Student: A lone tyrosine sits among the hydrophobic and charged residues of this site on a bacterial HIRAN domain-containing protein, the target of a nanobody design.

The target: MKTIYVTITGTDFCCGLDFFRRHDALILKKEPKNEWDREAIAVYREGLGKVGYVANSPKTVLGESYSAGRLYDKIGKKATARVEVITDKGVLCKVKGPFKD

The starting binder: AVQLQASGGGFVQPGGSLRLSCAASGFTDDIILMGWFRQAPGKEREFVSAILLPINNKYYADSVKGRFTISRDNSKNTVYLQMNSLRAEDTATYYCAALRGSYVREDRQSLYDYWGQGTQVTVSS

Backbone model:
Amino acid sequence: MKTIYVTITGTDFCCGLDFFRRHDALILKKEPKNEWDREAIAVYREGLGKVGYVANSPKTVLGESYSAGRLYDKIGKKATARVEVITDKGVLCKVKGPFKD
Amino acid sequence: AVQLQASGGGFVQPGGSLRLSCAASGFTDDIILMGWFRQAPGKEREFVSAILLPINNKYYADSVKGRFTISRDNSKNTVYLQMNSLRAEDTATYYCAALRGSYVREDRQSLYDYWGQGTQVTVSS
């Protein structure tokens, strides 16, 4: 079974890192009309709306986690993820399959 | 219960190299971060390096960047600290530490759950 981790960035405009807990469920939505990044994948939490984006640059992608660009063609327009690790540089989430080849 | 065994310290001249090892045993499945701290006599313990195991994200204190490299074996039970271009100010007892759970601040020693007994590194002419 394939394990894909991603880094969530841009969380500062929501309650900061105290907002996130391990196992929190998140929704990933592609934003193909995003003016800044055609590979943008926005991150939502039920009841709060957008809480960040999947990291898509060398400065924001942590370790061997997938960038948004690397994830893009492996999921549909929406996918779910689960919070696994909370760090001061971003939130590491496990993306739920199934994944496209 | 997790036990950490640090080894690899010794005497070395300035400019030399040492490789520290930290072997973890016991119930290690929920360890997510392993790292190194050091303490010189009369000084506070300070962060050196850490690795976030699920994604191999590596952290270094500014004073050791470019000279020290953290790595691990494929089994996740052992982490290594390769120390190159050693200087007198690197002289310290080096402690391995591990964190379980999900909240990571790699340089905050109070967050680490398990500690080894330390290994001495002495850099002297």

How do they meet?

Tutor: All structures and outcomes here are a model's predictions, unverified by measurement. Numbering is sequential along each chain, without an antibody scheme. The binder's CDR2 loop lies against that tyrosine, target Tyr5, while CDR3 runs along the target strand containing Ile86. Each mutant is compared with the parent, the best design so far.

Student: Does the binder suffer with serine in place of Tyr59, isoleucine in place of Val104 and tyrosine in place of Arg105?

Tutor: Yes, predicted binding is badly compromised. In the parent, Tyr59 grazes target Thr87, Val104 rests on target Val85 and Thr87, and Arg105 meets target Asp88. The mutant cannot be placed reliably, and no single edit can be blamed.

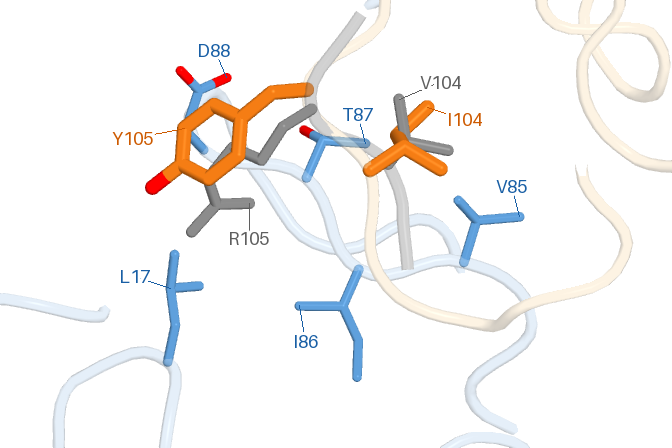
Isoleucine in place of Val104 and tyrosine in place of Arg105, old side chains gray and new orange, with target Val85, Thr87 and Asp88 in blue. Here and below, any dashes link polar atoms that lie close in one sampled model; a bond that most other predictions lack is treated as absent in the text.

Student: Is methionine in place of Ile55, with asparagine in place of Tyr103, beneficial, detrimental or neutral?

Tutor: Detrimental, the model says. Methionine keeps the backbone hydrogen bond to target Glu64 but loses target Leu62, and asparagine hardly reaches target Ile86, where tyrosine rests in the parent. Binder Ile32, Pro54 and Asn57 also lose contacts, suggesting a looser fit.

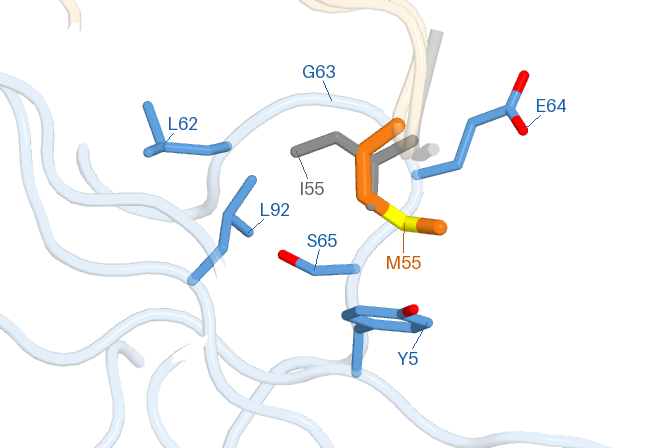
Methionine in place of Ile55, near target Tyr5, Leu62 and Leu92.

Student: I can only afford improvements. Does tyrosine in place of Ile55 qualify?

Tutor: It doesn't; predicted binding falls sharply, leaving no dependable pose. This CDR2 isoleucine nestles among target Tyr5, Leu62, Ser65 and Leu92, where an aromatic ring probably lacks room.

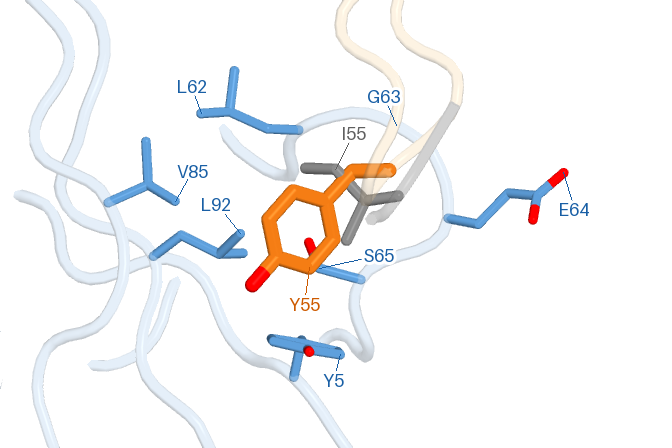
Tyrosine in place of Ile55, overlaid on the parent's pose near target Tyr5 and Leu92.

Student: Up, down or flat for glutamine in place of Val104?

Tutor: Far down in the prediction, with no trustworthy complex. Valine covers target Val85 and Thr87 while its backbone hydrogen-bonds to target Ile86. A longer, polar side chain likely suits this strand-like pairing poorly.

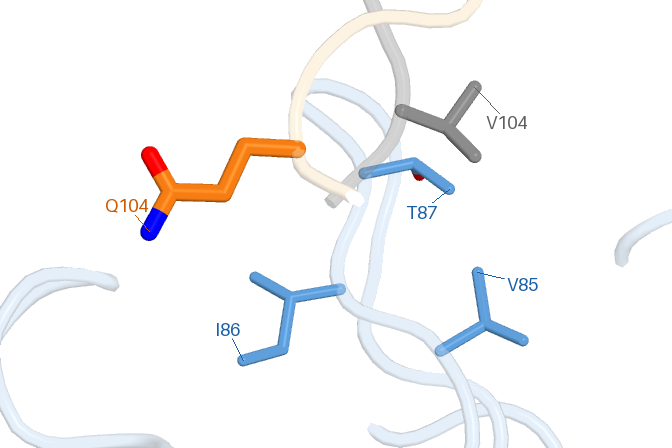
Glutamine in place of Val104, beside target Val85, Ile86 and Thr87.

Student: Does tyrosine in place of Ile55, with tryptophan in place of Ser102, retain, exceed or fall short of the parent's binding?

Tutor: It is predicted to fall far short, with no settled pose. Ser102 lies against target Arg22 and pairs its backbone with target Ile86. Tryptophan may crowd that spot, but the tyrosine is already damaging alone.

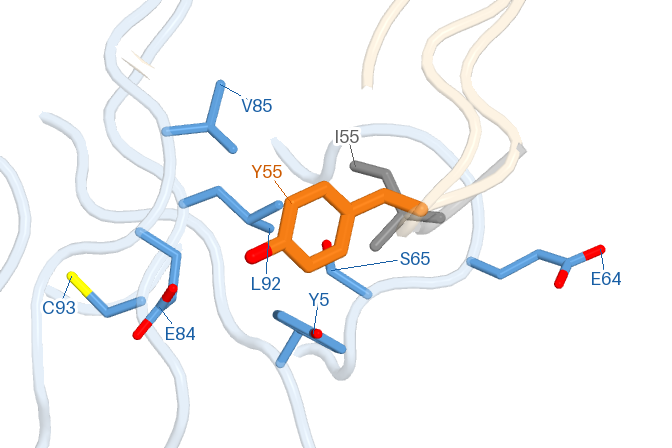
Tyrosine in place of Ile55, overlaid on the parent's pose near target Tyr5, Ser65 and Val85.

Student: Does valine in place of Ile32, with alanine in place of Ser102, compromise binding?

Tutor: No, it's a predicted improvement and becomes the parent. Val32 in CDR1 still touches target Val85, Ala102 keeps serine's contacts, and binder Pro54 gains target Leu92. Smaller side chains may let the loops settle closer, though neither edit is isolated.

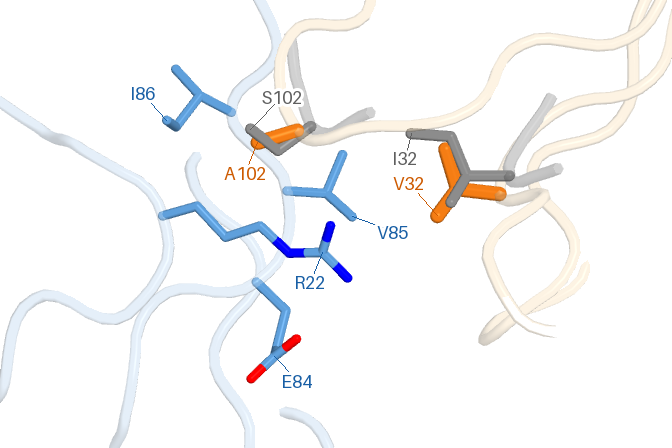
Alanine in place of Ser102 and valine in place of Ile32, near target Arg22, Val85 and Ile86.

Student: Which label fits valine in place of Ile55: beneficial, detrimental or neutral?

Tutor: Beneficial as modelled, so it is carried forward. Valine keeps target Tyr5, Glu64, Ser65 and Leu92, along with the backbone hydrogen bond, but gives up target Leu62. Those contacts don't explain the gain; perhaps the shorter branch fits more easily.

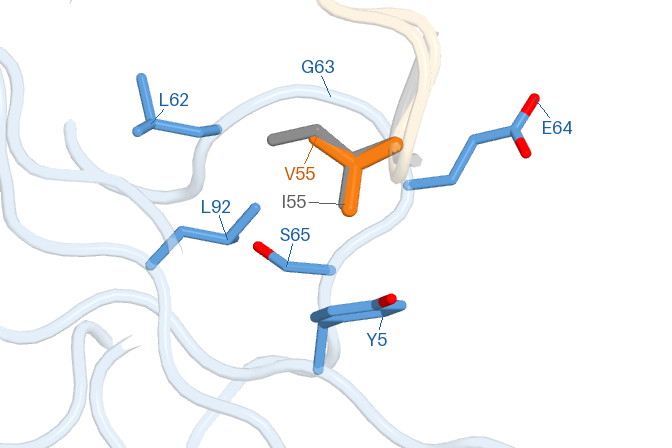
Valine in place of Ile55, among target Tyr5, Glu64, Ser65 and Leu92.

Student: Is a mutant with leucine in place of Asn57, alanine in place of Tyr103 and leucine in place of Arg105 worth my budget?

Tutor: No, expected binding drops steeply. Leu57 cannot make asparagine's hydrogen bond to the backbone of target Gly63, and Ala103 only brushes target Ile86, though Leu105 still meets target Asp88. Binder Pro54 and Val104 lose some packing, and a new salt bridge from binder Asp30 to target Arg22 apparently cannot compensate.

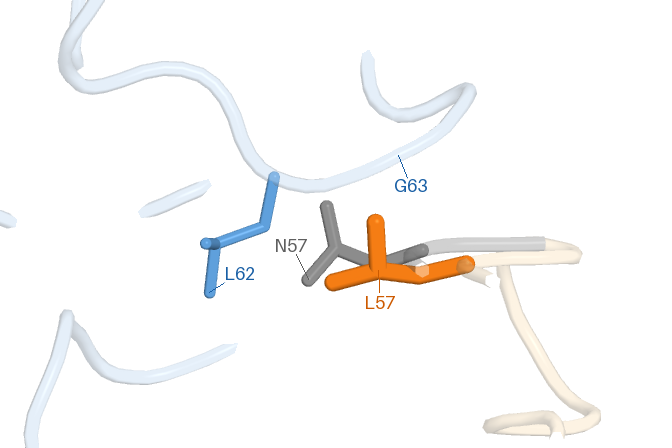
Leucine in place of Asn57, beside target Leu62 and Gly63.

Student: Which way does binding move with alanine in place of Asn57, isoleucine in place of Arg100 and arginine in place of Tyr103?

Tutor: Up, by prediction, making this the parent. Arg103 keeps the packing against target Ile86 and adds hydrogen bonds to the backbones of target Leu17 and Phe20, despite the target's positive Arg21 nearby. Ala57 retains target Leu62 but loses Gly63, and Ile100 skims target Arg22, whereas Arg100 has no steady partner.

Elsewhere, binder Val55 reaches target Leu62, while target Lys89 gains packing from binder Tyr59 and a salt bridge from binder Glu106. Arginine's long reach is a plausible cause, but the edits share the credit.

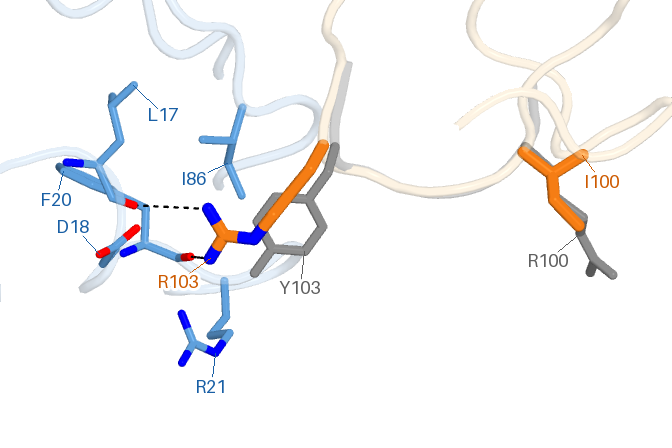
Arginine in place of Tyr103 and isoleucine in place of Arg100, with target Leu17, Phe20, Arg21 and Ile86.

Student: How does the binder compare with its parent given isoleucine in place of Val32, histidine in place of Leu52 and asparagine in place of Tyr59?

Tutor: Its computed binding falls far short, and its placement is uncertain. In the parent, Val32 touches target Val85, Leu52 borders target Val85 and Leu92, and Tyr59 leans on target Lys89. Added polarity beside that hydrophobic patch, or losing the tyrosine ring, could be responsible.

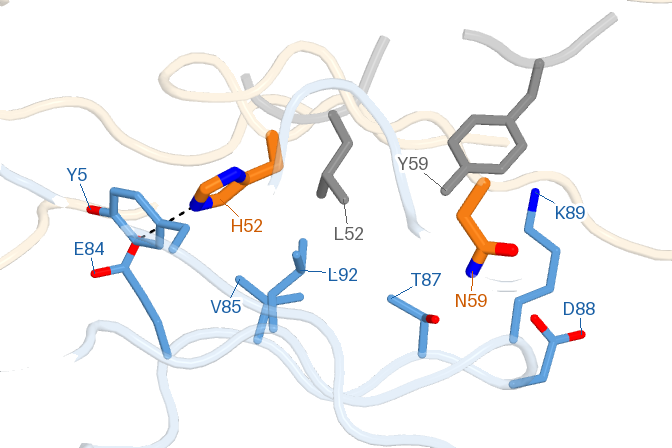
Histidine in place of Leu52 and asparagine in place of Tyr59, near target Val85, Lys89 and Leu92.

Student: Is binding compromised by threonine in place of Asn56 and leucine in place of Glu106?

Tutor: Yes, severely, in the model. Threonine loses asparagine's hydrogen bond to target Glu64, and leucine touches target Lys89 but cannot form the salt bridge. Either polar loss could matter, and removing a negative charge near target Asp88 doesn't rescue the mutant.

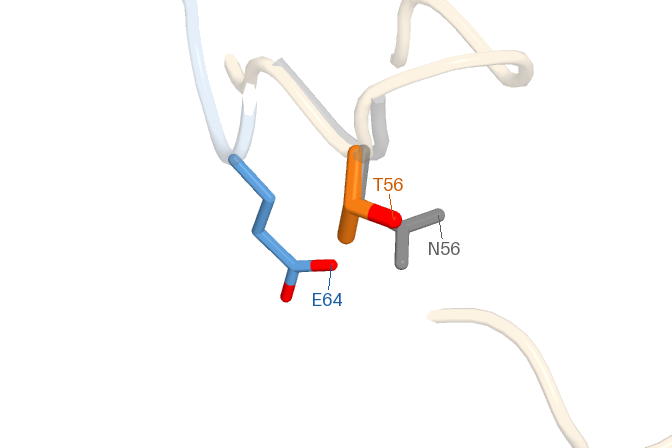
Threonine in place of Asn56, beside target Glu64.

Student: Beneficial, detrimental or neutral: lysine in place of Arg105?

Tutor: Predicted neutral, so arginine stays. Lysine preserves the packing and salt bridge with target Asp88, though it lies near the target's like-charged Lys89. Either positive side chain seems to serve.

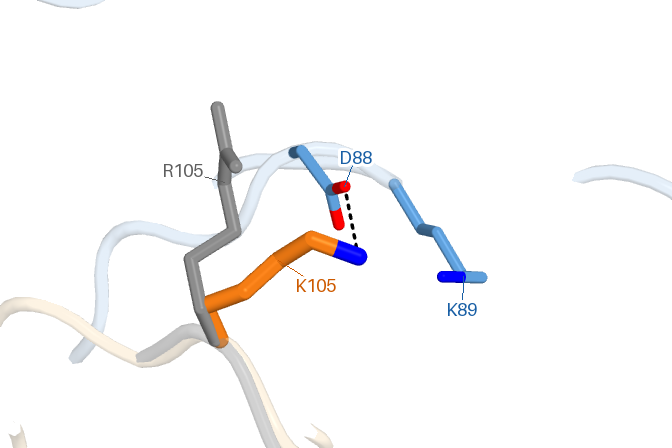
Lysine in place of Arg105, near target Asp88 and Lys89.

Student: Does lysine in place of Val55 qualify as an improvement worth paying for?

Tutor: It doesn't; modelled binding plunges, and no reliable pose emerges. Valine's niche among target Tyr5, Leu62 and Leu92 is largely hydrophobic, so a long, charged side chain is probably costly to bury.

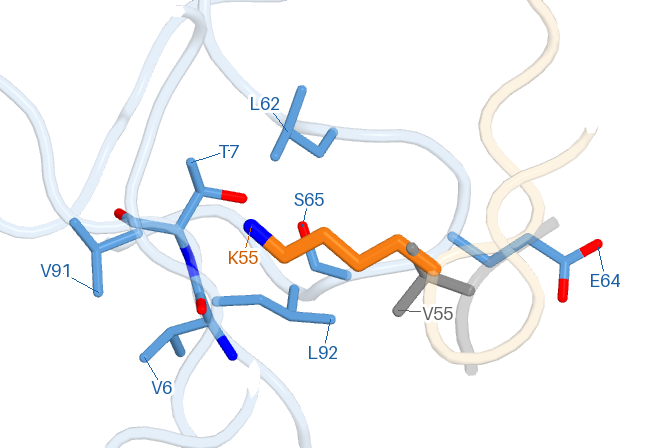
Lysine in place of Val55, overlaid on the parent's pose near target Leu62, Glu64 and Leu92.

Student: Up, down or flat with serine in place of Pro54, tryptophan in place of Tyr59 and serine in place of Val104?

Tutor: Steeply down, as computed, with no clear docking. The parent's Pro54 covers target Tyr5 and Leu92, Tyr59 meets target Lys89, and Val104 covers target Val85 and Thr87. The serines would shed hydrophobic surface in both loops, though tryptophan may also contribute.

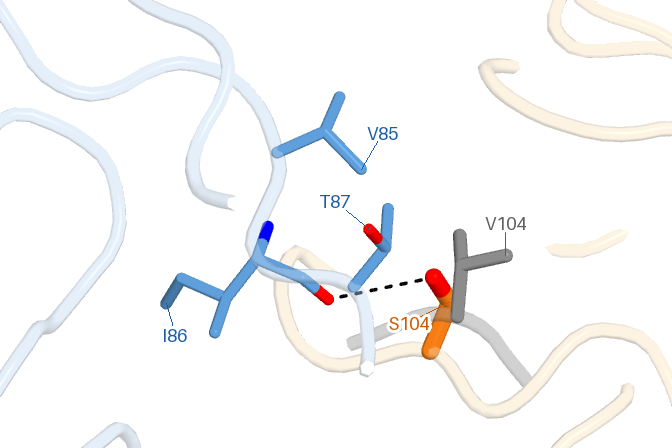
Serine in place of Val104, beside target Val85, Ile86 and Thr87.

Student: Does aspartate in place of Arg108 retain, exceed or fall short of the parent's binding?

Tutor: It is expected to retain it, and the parent stands. Neither residue at this CDR3 position contacts the target steadily, which probably explains why reversing the charge matters little.

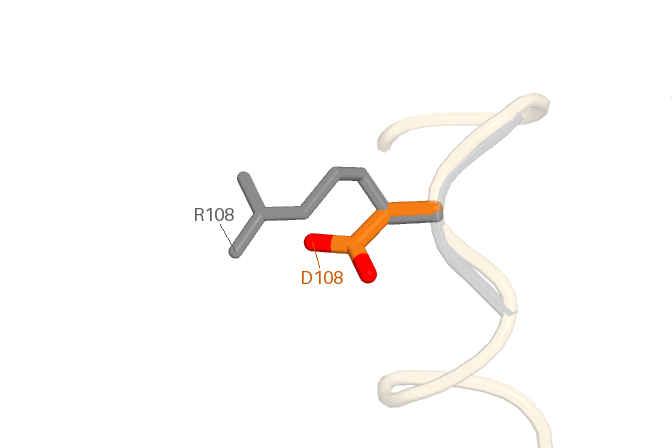
Aspartate in place of Arg108, with no target residue close enough to draw.

Student: Do valine in place of Leu52, arginine in place of Ala102 and proline in place of Arg105 compromise binding?

Tutor: Yes, the predicted loss is large. Without a credible pose, I can only infer from the parent. Arg102 would face the target's positive Arg22, proline would forfeit the salt bridge to target Asp88, and Val52 might withdraw from target Val85 and Leu92.

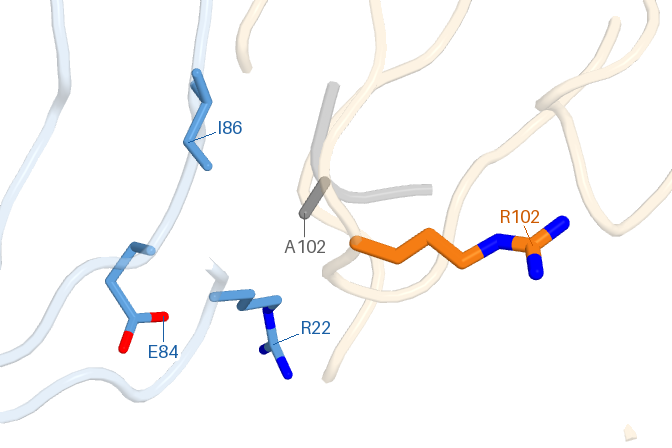
Arginine in place of Ala102, near target Arg22, Glu84 and Ile86.

Student: How would you label phenylalanine in place of Leu52 with glutamate in place of Arg103?

Tutor: Strongly detrimental in the prediction, with the pose unresolved. Glutamate cannot donate arginine's hydrogen bonds to the backbones of target Leu17 and Phe20. Phenylalanine might also crowd target Val85 and Leu92, so the cause remains open.

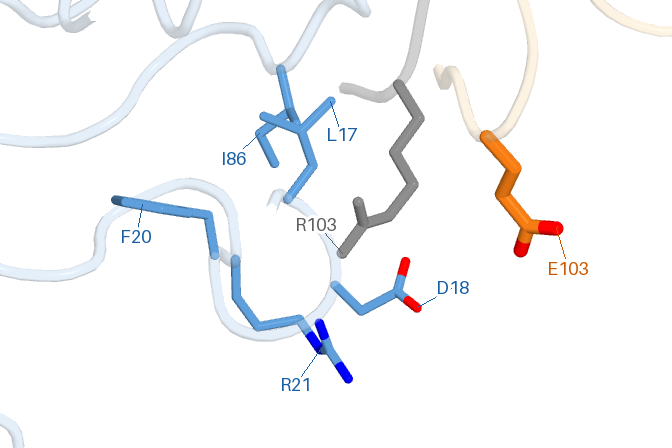
Glutamate in place of Arg103, overlaid on the parent's pose near target Leu17, Phe20 and Arg21.

Student: Where does binding go with histidine in place of both Val55 and Asn56?

Tutor: Far down, the model suggests, and the binder finds no definite position. One ring would have to fit valine's niche by target Tyr5 and Leu92, and the other may disrupt asparagine's hydrogen bond to target Glu64.

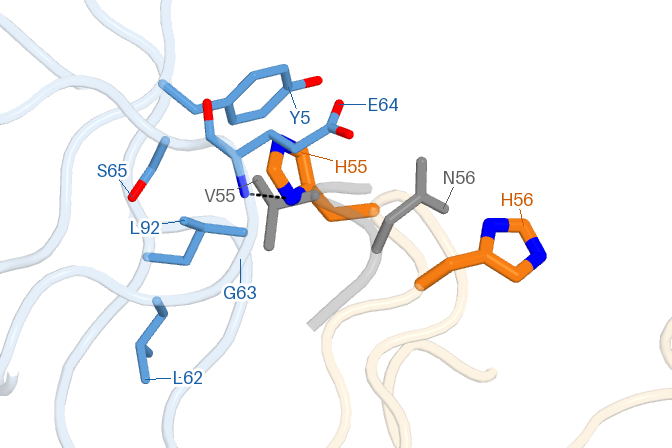
Histidine in place of both Val55 and Asn56, near target Tyr5, Glu64 and Leu92.

Student: With tryptophan in place of Pro54, histidine in place of Val55 and lysine in place of Ala102, does binding match, exceed or trail the parent's?

Tutor: It is predicted to trail badly, with no convincing complex. Each edit enlarges a small contact residue. The rings probably crowd target Tyr5 and Leu92, and lysine may repel target Arg22, but these effects can't be separated.

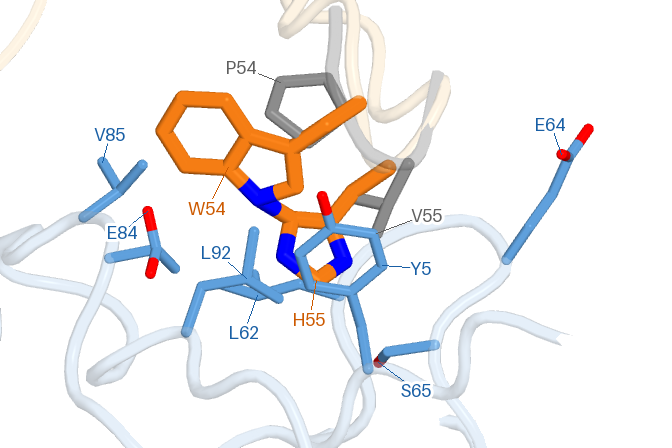
Histidine in place of Val55 and tryptophan in place of Pro54, overlaid on the parent's pose near target Tyr5 and Leu92.

Student: Which design comes out best?

Tutor: The one carrying Val32, Val55, Ala57, Ile100, Ala102 and Arg103. Its predicted binding is far better than the start's, and its interface is modelled with confidence.

Its sequence: AVQLQASGGGFVQPGGSLRLSCAASGFTDDIVLMGWFRQAPGKEREFVSAILLPVNAKYYADSVKGRFTISRDNSKNTVYLQMNSLRAEDTATYYCAALIGARVREDRQSLYDYWGQGTQVTVSS

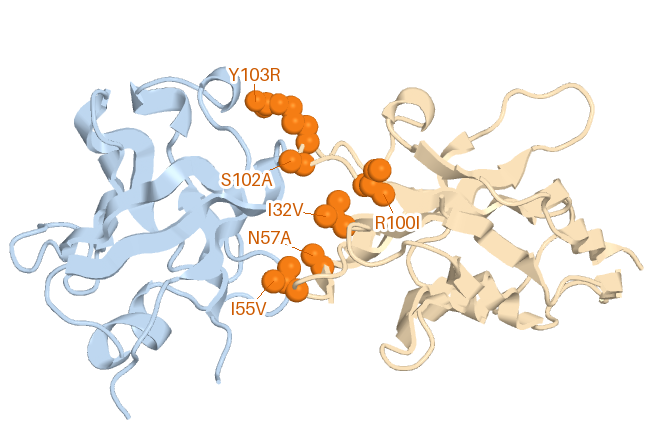
The final complex, target pale blue and binder pale orange, with side chains that differ from the start as orange spheres.

Student: So what does this target want from a binder?

Tutor: The predictions favor backbone hydrogen bonds framed by compact hydrophobic side chains. In CDR2, Val55 pairs with target Glu64 and, with Pro54, covers target Tyr5 and Leu92. In CDR3, Ala102 and Val104 pair with target Ile86, while Val104 and CDR1's Val32 cover target Val85.

Around these they favor matched polar groups, though that evidence comes mostly from combined edits: Asn56 for target Glu64, Arg103 for the target backbone at Leu17 and Phe20, arginine or lysine at 105 for target Asp88, and Glu106 for target Lys89.

The clearest things to avoid in the binder are an aromatic ring or lysine at 55 and a polar side chain such as glutamine at 104. More tentatively, avoid bulk at 54 or 102 and negative charge at 103.